Engineer: The target is the regulatory protein RecX from Microbulbifer: MPATTGTEAANSARALFDAALELLSRREHSRLEIRQKLSGRFPEADFDALFERLHQLNYQSDRRFAEVFTRSKIQRGYGPLRIRRELQQRGIHRDLIGDALEGVQVDWFALAAEQLQRRFHTPVSRALPREQQWKERARRQRFLANRGFSAEAIQWSLDAEGIDLGDSTR

The starting binder is: QKSRLKAQIDIGFRQFLYALELSGFDLASSSSSSSEEEEYEEEEDDDDDYDFKAYIARAFKNPEIREFYERMMALVE

Analyst: Structures and outcomes alike are computed rather than measured, with each effect reflecting how a predictive model judges the interface.

Engineer: What do the binder mutations Q8→R in helix 1 and E39→M in helix 2 do?

Analyst: Predicted binding is essentially unchanged, so the starting design remains the template. Binder Q8 lies against target Y59 and hydrogen-bonds to it. Arginine loses that bond and nears the like-charged target R53, but its long side chain rests on L21 and Y59, which may compensate. Position 39 makes no lasting contact either way.

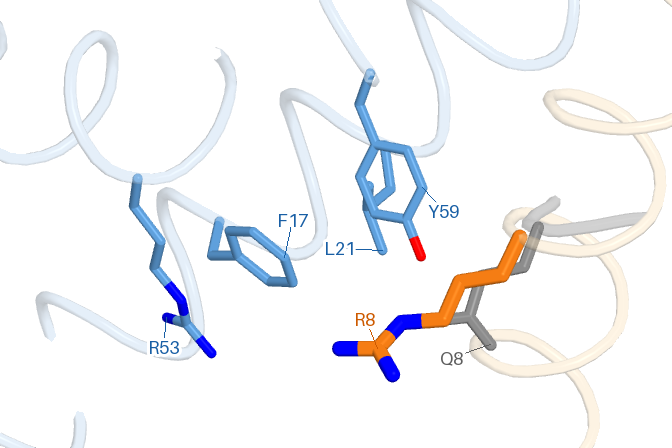
Q8→R near target L21, R53 and Y59, with the old side chain gray, the new one orange and target residues blue. These views use one predicted model apiece and draw its polar contacts as dashes; the text counts only contacts that most of the models share.

Engineer: How about Q15→I in helix 1 with D47→E in helix 3?

Analyst: This variant is expected to be a stronger binder and becomes the template. Position 15 trades a hydrogen bond to the backbone of target N58 for contact with R64, whose aliphatic stem could suit isoleucine. Binder D47 only grazes target R76 and R90, and E47 finds no steady partner. The binder also shifts, so neither mutation can take sole credit.

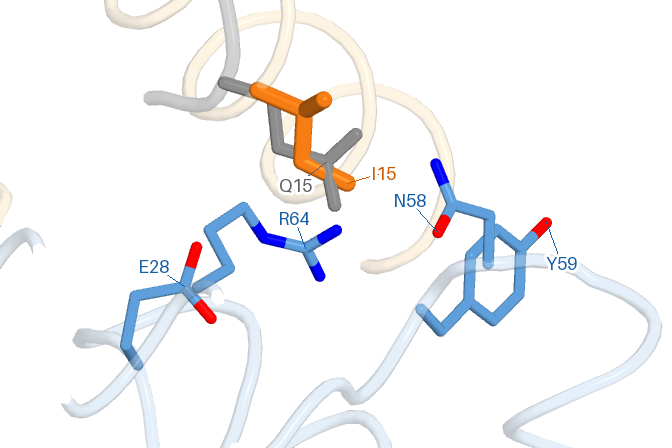
Q15→I near target N58, Y59 and R64.

Engineer: And S3→R in helix 1 with A28→L in the following loop?

Analyst: Predicted binding stays about level, and the template stands. Position 3 has no steady contact before or after, and the new leucine merely brushes target Q75. The pose moves and binder Y50 leaves target F69, at no evident net cost.

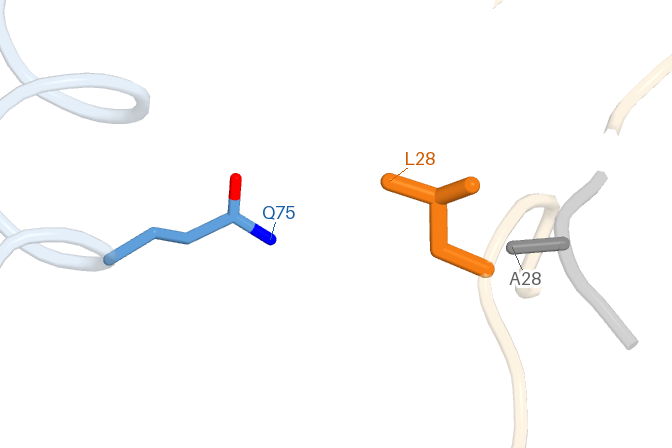
A28→L beside target Q75.

Engineer: What if A28→L comes with Y18→A in helix 1 and D48→Q in helix 3?

Analyst: That combination is expected to hurt, so it is dropped. Binder Y18 lies across target R64 and V68 and hydrogen-bonds to E67, whereas alanine scarcely reaches V68. Binder Q48 still touches target R27 but loses the salt bridge, L28 settles against target Q75, and the pose shifts. Losing the tyrosine's ring and hydroxyl is a plausible cause, though it is not isolated.

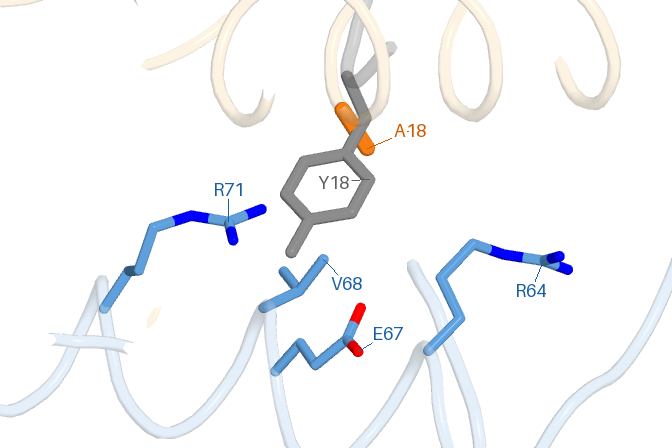
Y18→A near target R64, E67 and V68.

Engineer: What about D48→Q alongside D49→E in helix 3 and D26→N in the loop?

Analyst: Predicted binding is improved, and this becomes the template. Binder Q48 gives up the salt bridge to target R27 but lies against both R27 and F69. Position 49 leaves target K73 and R76 for R26, while N26 in the binder's loop stays out of contact.

As the pose shifts, binder E47 takes over the salt bridges to K73 and R76, and binder Y50 leaves target R27 and F69. The gain may come from this rearrangement as a whole. It also makes Y18→A the likelier culprit in the previous variant.

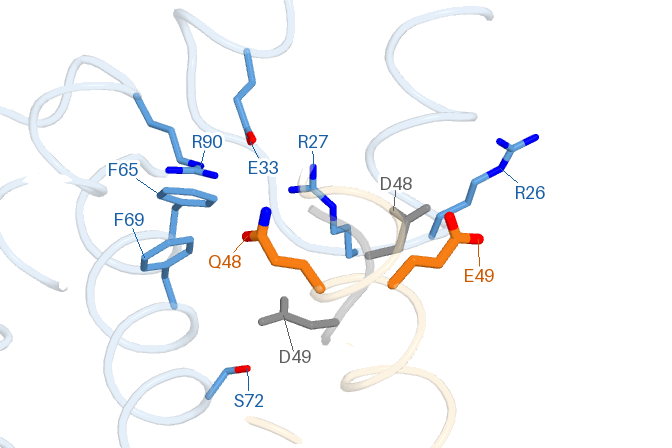
D48→Q and D49→E near target R26, R27 and F69.

Engineer: How does R4→M in helix 1 fare with D51→G in helix 3?

Analyst: A weaker binder is expected, so the template is retained. Binder R4 forms a salt bridge with target D18, while methionine only rests against D18 and E22. Glycine removes binder D51's hydrogen bond to target S72 and its salt bridge to R76, and may loosen the helix. In the shifted pose, binder D10 also leaves target S25, and binder F52 leaves R27. Either mutation could be responsible.

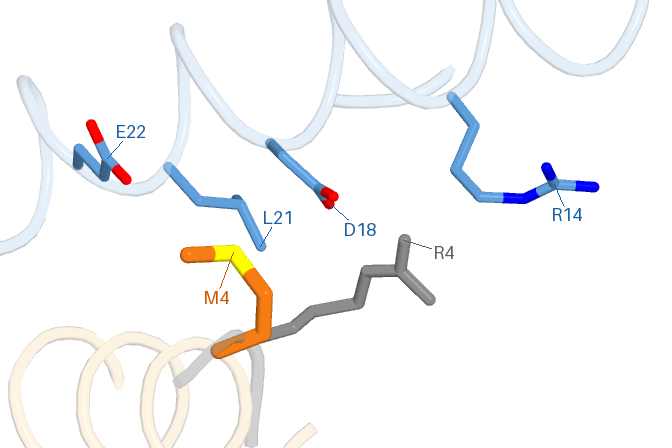
R4→M near target R14, D18 and E22.

Engineer: What happens with I11→L, E21→R and L22→A, all in helix 1?

Analyst: Predicted binding is sharply reduced, and the variant is discarded. It has no reliable placement, so only the old contacts offer clues. Binder I11 nestles among target L21, L24, S25 and Y59, where leucine's different branching might fit poorly. Binder E21 pairs with target R71, which arginine would tend to repel, while binder L22 only skims R71.

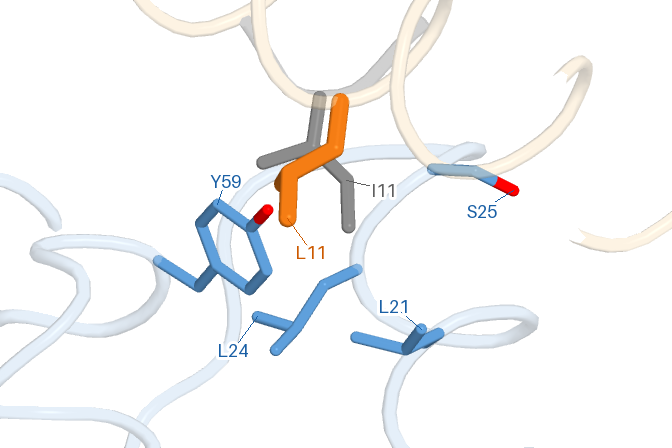
I11→L among target L21, L24, S25 and Y59, with the variant laid onto the template's pose.

Engineer: And I11→E and I15→T, with S33→D in the loop?

Analyst: These are expected to hurt badly and are not kept. The complex cannot be modelled with confidence. Glutamate would bring a charge into the largely nonpolar patch around target L21, L24 and Y59, and threonine offers R64 less hydrocarbon than isoleucine does. Binder S33 hardly meets target R118, so the helix 1 mutations are the stronger suspects.

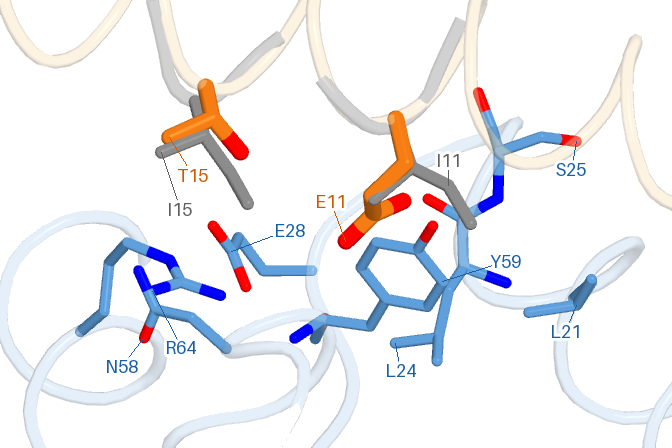
I11→E and I15→T near target L21, L24, Y59 and R64, with the variant laid onto the template's pose.

Engineer: What do D51→E and F52→Y do in helix 3?

Analyst: They are expected to help, and both enter the template. Binder E51 keeps the hydrogen bond to target S72 and the salt bridge to R76, and its longer side chain now also lies along R76. Binder Y52 rests on target R26 and R27, as phenylalanine does. The added reach at 51 may explain the gain, but the tyrosine could contribute too.

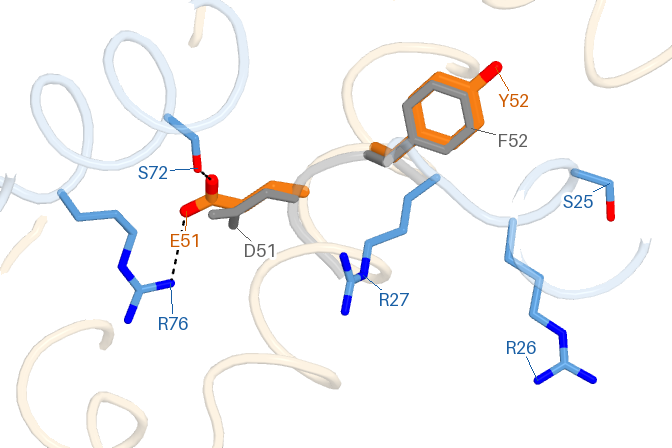
D51→E and F52→Y near target R26, R27, S72 and R76.

Engineer: How about S3→R and Q8→M, with E42→Q in the loop before helix 3?

Analyst: Predicted binding hardly moves, so the template stays. Binder R3 gains a salt bridge to target E22. Methionine keeps position 8 against target L21 and Y59 without the hydrogen bond, and binder I15 now reaches Y59 too. Position 42 has no steady partner in either form. The new contacts bring no apparent net benefit.

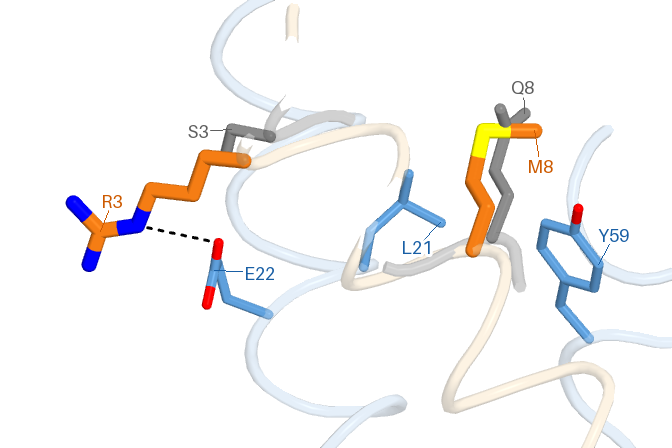
Q8→M and S3→R near target L21, E22 and Y59.

Engineer: What about I11→E paired with E41→R in that same loop?

Analyst: This is expected to be a far weaker binder and is set aside. No dependable pose emerges. Reversing the charge at binder position 41 would break its salt bridge with target R82. Still, every variant that replaces I11 suffers a large predicted loss, which suggests that its fit matters, although it is never mutated alone.

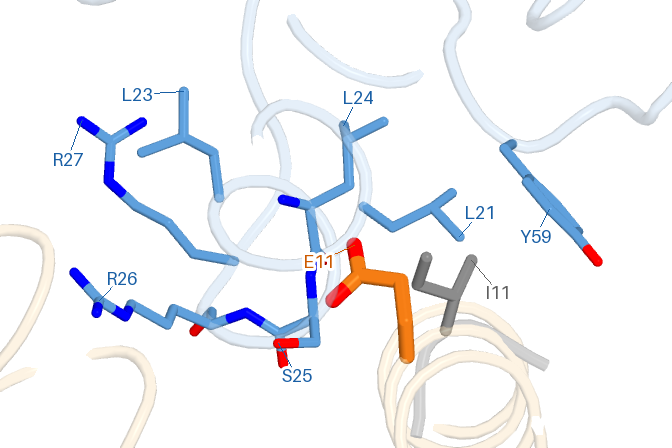
I11→E near target L21, L24, S25 and Y59, with the variant laid onto the template's pose.

Engineer: And L22→G in helix 1 with S30→E in the following loop?

Analyst: Predicted binding is about the same, leaving the template in place. Glycine loses binder L22's faint contact with target R71, and E30 gains an equally faint one with target Q75. This tolerance suggests that the earlier loss with L22→A owes more to I11→L or E21→R.

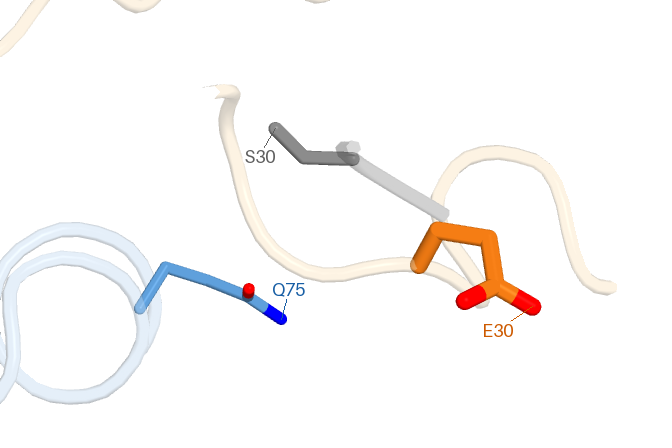
S30→E beside target Q75.

Engineer: What if S3→R and S30→E are combined with Y40→L in helix 2?

Analyst: They are expected neither to help nor to hurt, and none is kept. Binder R3 again pairs with target E22, and binder R4 gains contact with target L21. E30 has no steady partner, and position 40 loses only a glancing touch on target R76. Once more, the extra salt bridge appears to add little.

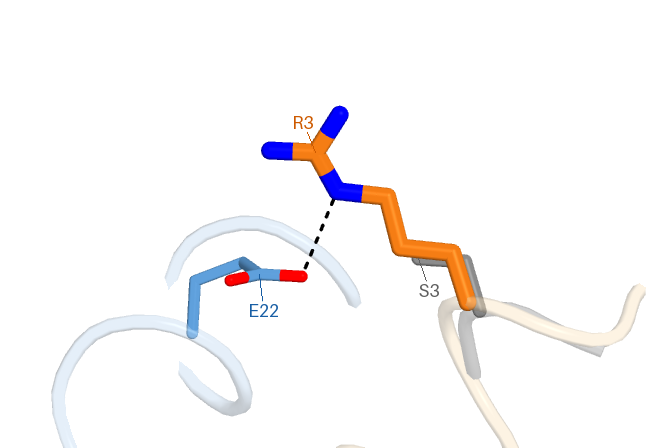
S3→R beside target E22.

Engineer: How does R14→Y in helix 1 do with Q48→N and E49→N in helix 3?

Analyst: Predicted binding is greatly reduced, so the template holds. The variant cannot be placed with confidence. Binder R14 hydrogen-bonds to the backbone of target L24, lies against R27 and forms a salt bridge with E28, a combination tyrosine is unlikely to reproduce. The shorter asparagines may also fall short of target R27 and F69 at position 48, and R26 at 49. Their separate effects are unknown.

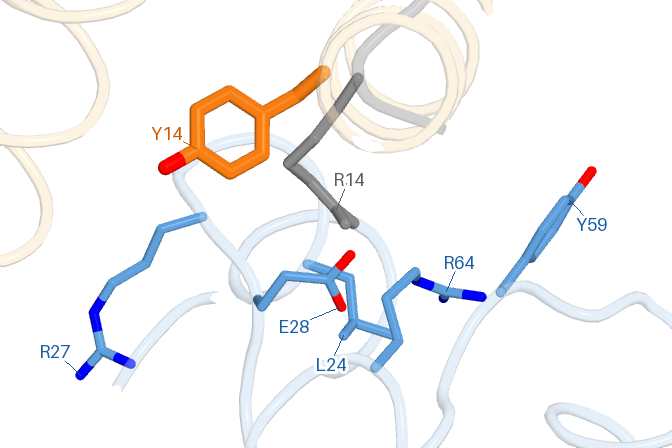
R14→Y near target L24, R27 and E28, with the variant laid onto the template's pose.

Engineer: What about Q8→M with A28→L?

Analyst: Predicted binding is effectively unchanged, and so is the template. Binder M8 again covers target L21 and Y59 without glutamine's hydrogen bond, while L28 just grazes target Q75. With arginine also tolerated, position 8 seems to need that bond little, provided a long side chain covers the patch.

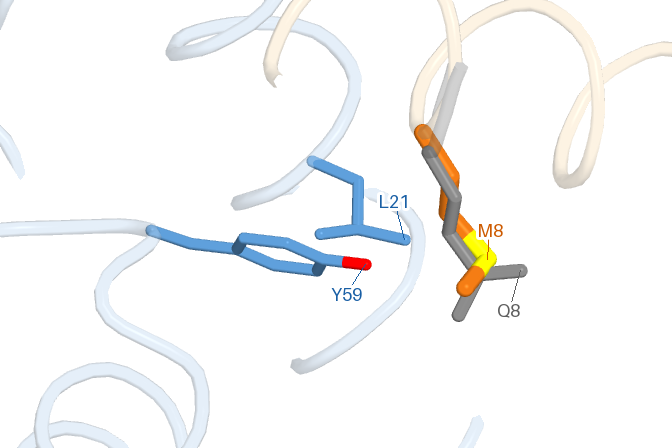
Q8→M against target L21 and Y59.

Engineer: And E44→R, D45→K and E49→Q in helix 3?

Analyst: The variant is expected to bind about as well as the template and is not adopted. Binder E44 loses its salt bridge to target R90, and D45 loses those to R27 and K37. Neither replacement finds a steady partner. Binder Q49 stays against target R26 and adds a hydrogen bond to its backbone. That bond, or relief of D45's repulsion with target E33, may offset the losses, or these bridges may simply be worth little.

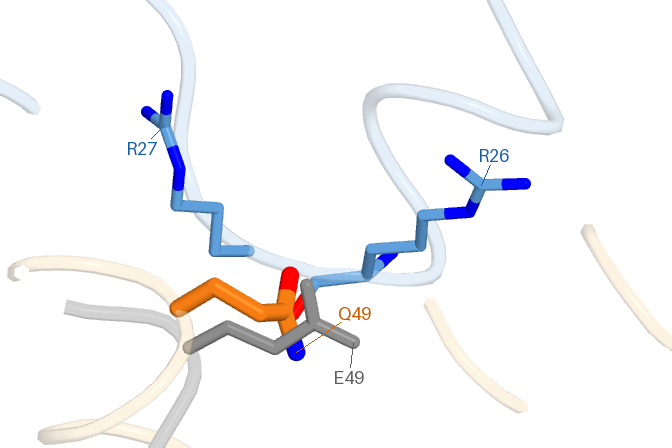
E49→Q near target R26 and R27.

Engineer: What do S34→E and Y40→E do in helix 2?

Analyst: Predicted binding shows no real change, and the template is kept. Binder position 34 has no steady contact with either side chain, and replacing Y40 removes only a slight touch on target R76. Extra negative charge seems to achieve little without a partner.

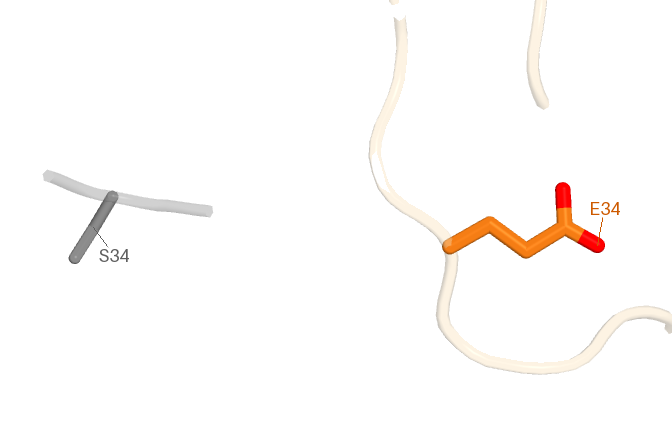
S34→E, with the template laid onto the variant's pose and no target residue close enough to draw.

Engineer: Which design comes out best overall?

Analyst: The one carrying Q15→I, D26→N, D47→E, D48→Q, D49→E, D51→E and F52→Y. It is expected to be a far stronger binder than the start, and its interface is modelled with confidence: QKSRLKAQIDIGFRIFLYALELSGFNLASSSSSSSEEEEYEEEEDDEQEYEYKAYIARAFKNPEIREFYERMMALVE

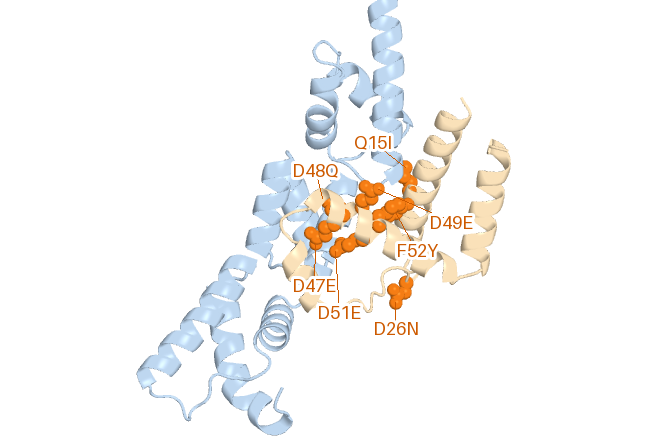
The final complex, with the target pale blue, the binder pale orange and side chains that differ from the start as orange spheres.

Engineer: So what does this target want from a binder?

Analyst: The predictions favor an interface carried by helices 1 and 3, though the mutations come in groups, so each position's role is inferred. In helix 1, they favor isoleucine at 11 for the patch formed by target L21, L24, S25 and Y59, and arginine at 14 for target E28 and the L24 backbone. Isoleucine at 15 and tyrosine at 18 suit target R64, with the tyrosine also reaching E67 and V68. Binder R4 and E21 supply opposite charges for target D18 and R71.

Helix 3 faces a basic surface, where the predictions favor side chains long enough to lie along arginines. That means glutamate at 47 for target K73 and R76, glutamate at 51 for S72 and R76, and glutamine at 48 for R27 and F69. Glutamate or glutamine at 49 suits R26, and an aromatic ring at 52 covers R26 and R27.

They argue against replacing binder I11 or R14, especially with a charge at 11, and against trimming Y18 or the side chains at 48, 49 and 51. Mutations at binder positions 3, 8, 22, 28, 30, 34, 40, 44 and 45 appear tolerated, but show no predicted gain.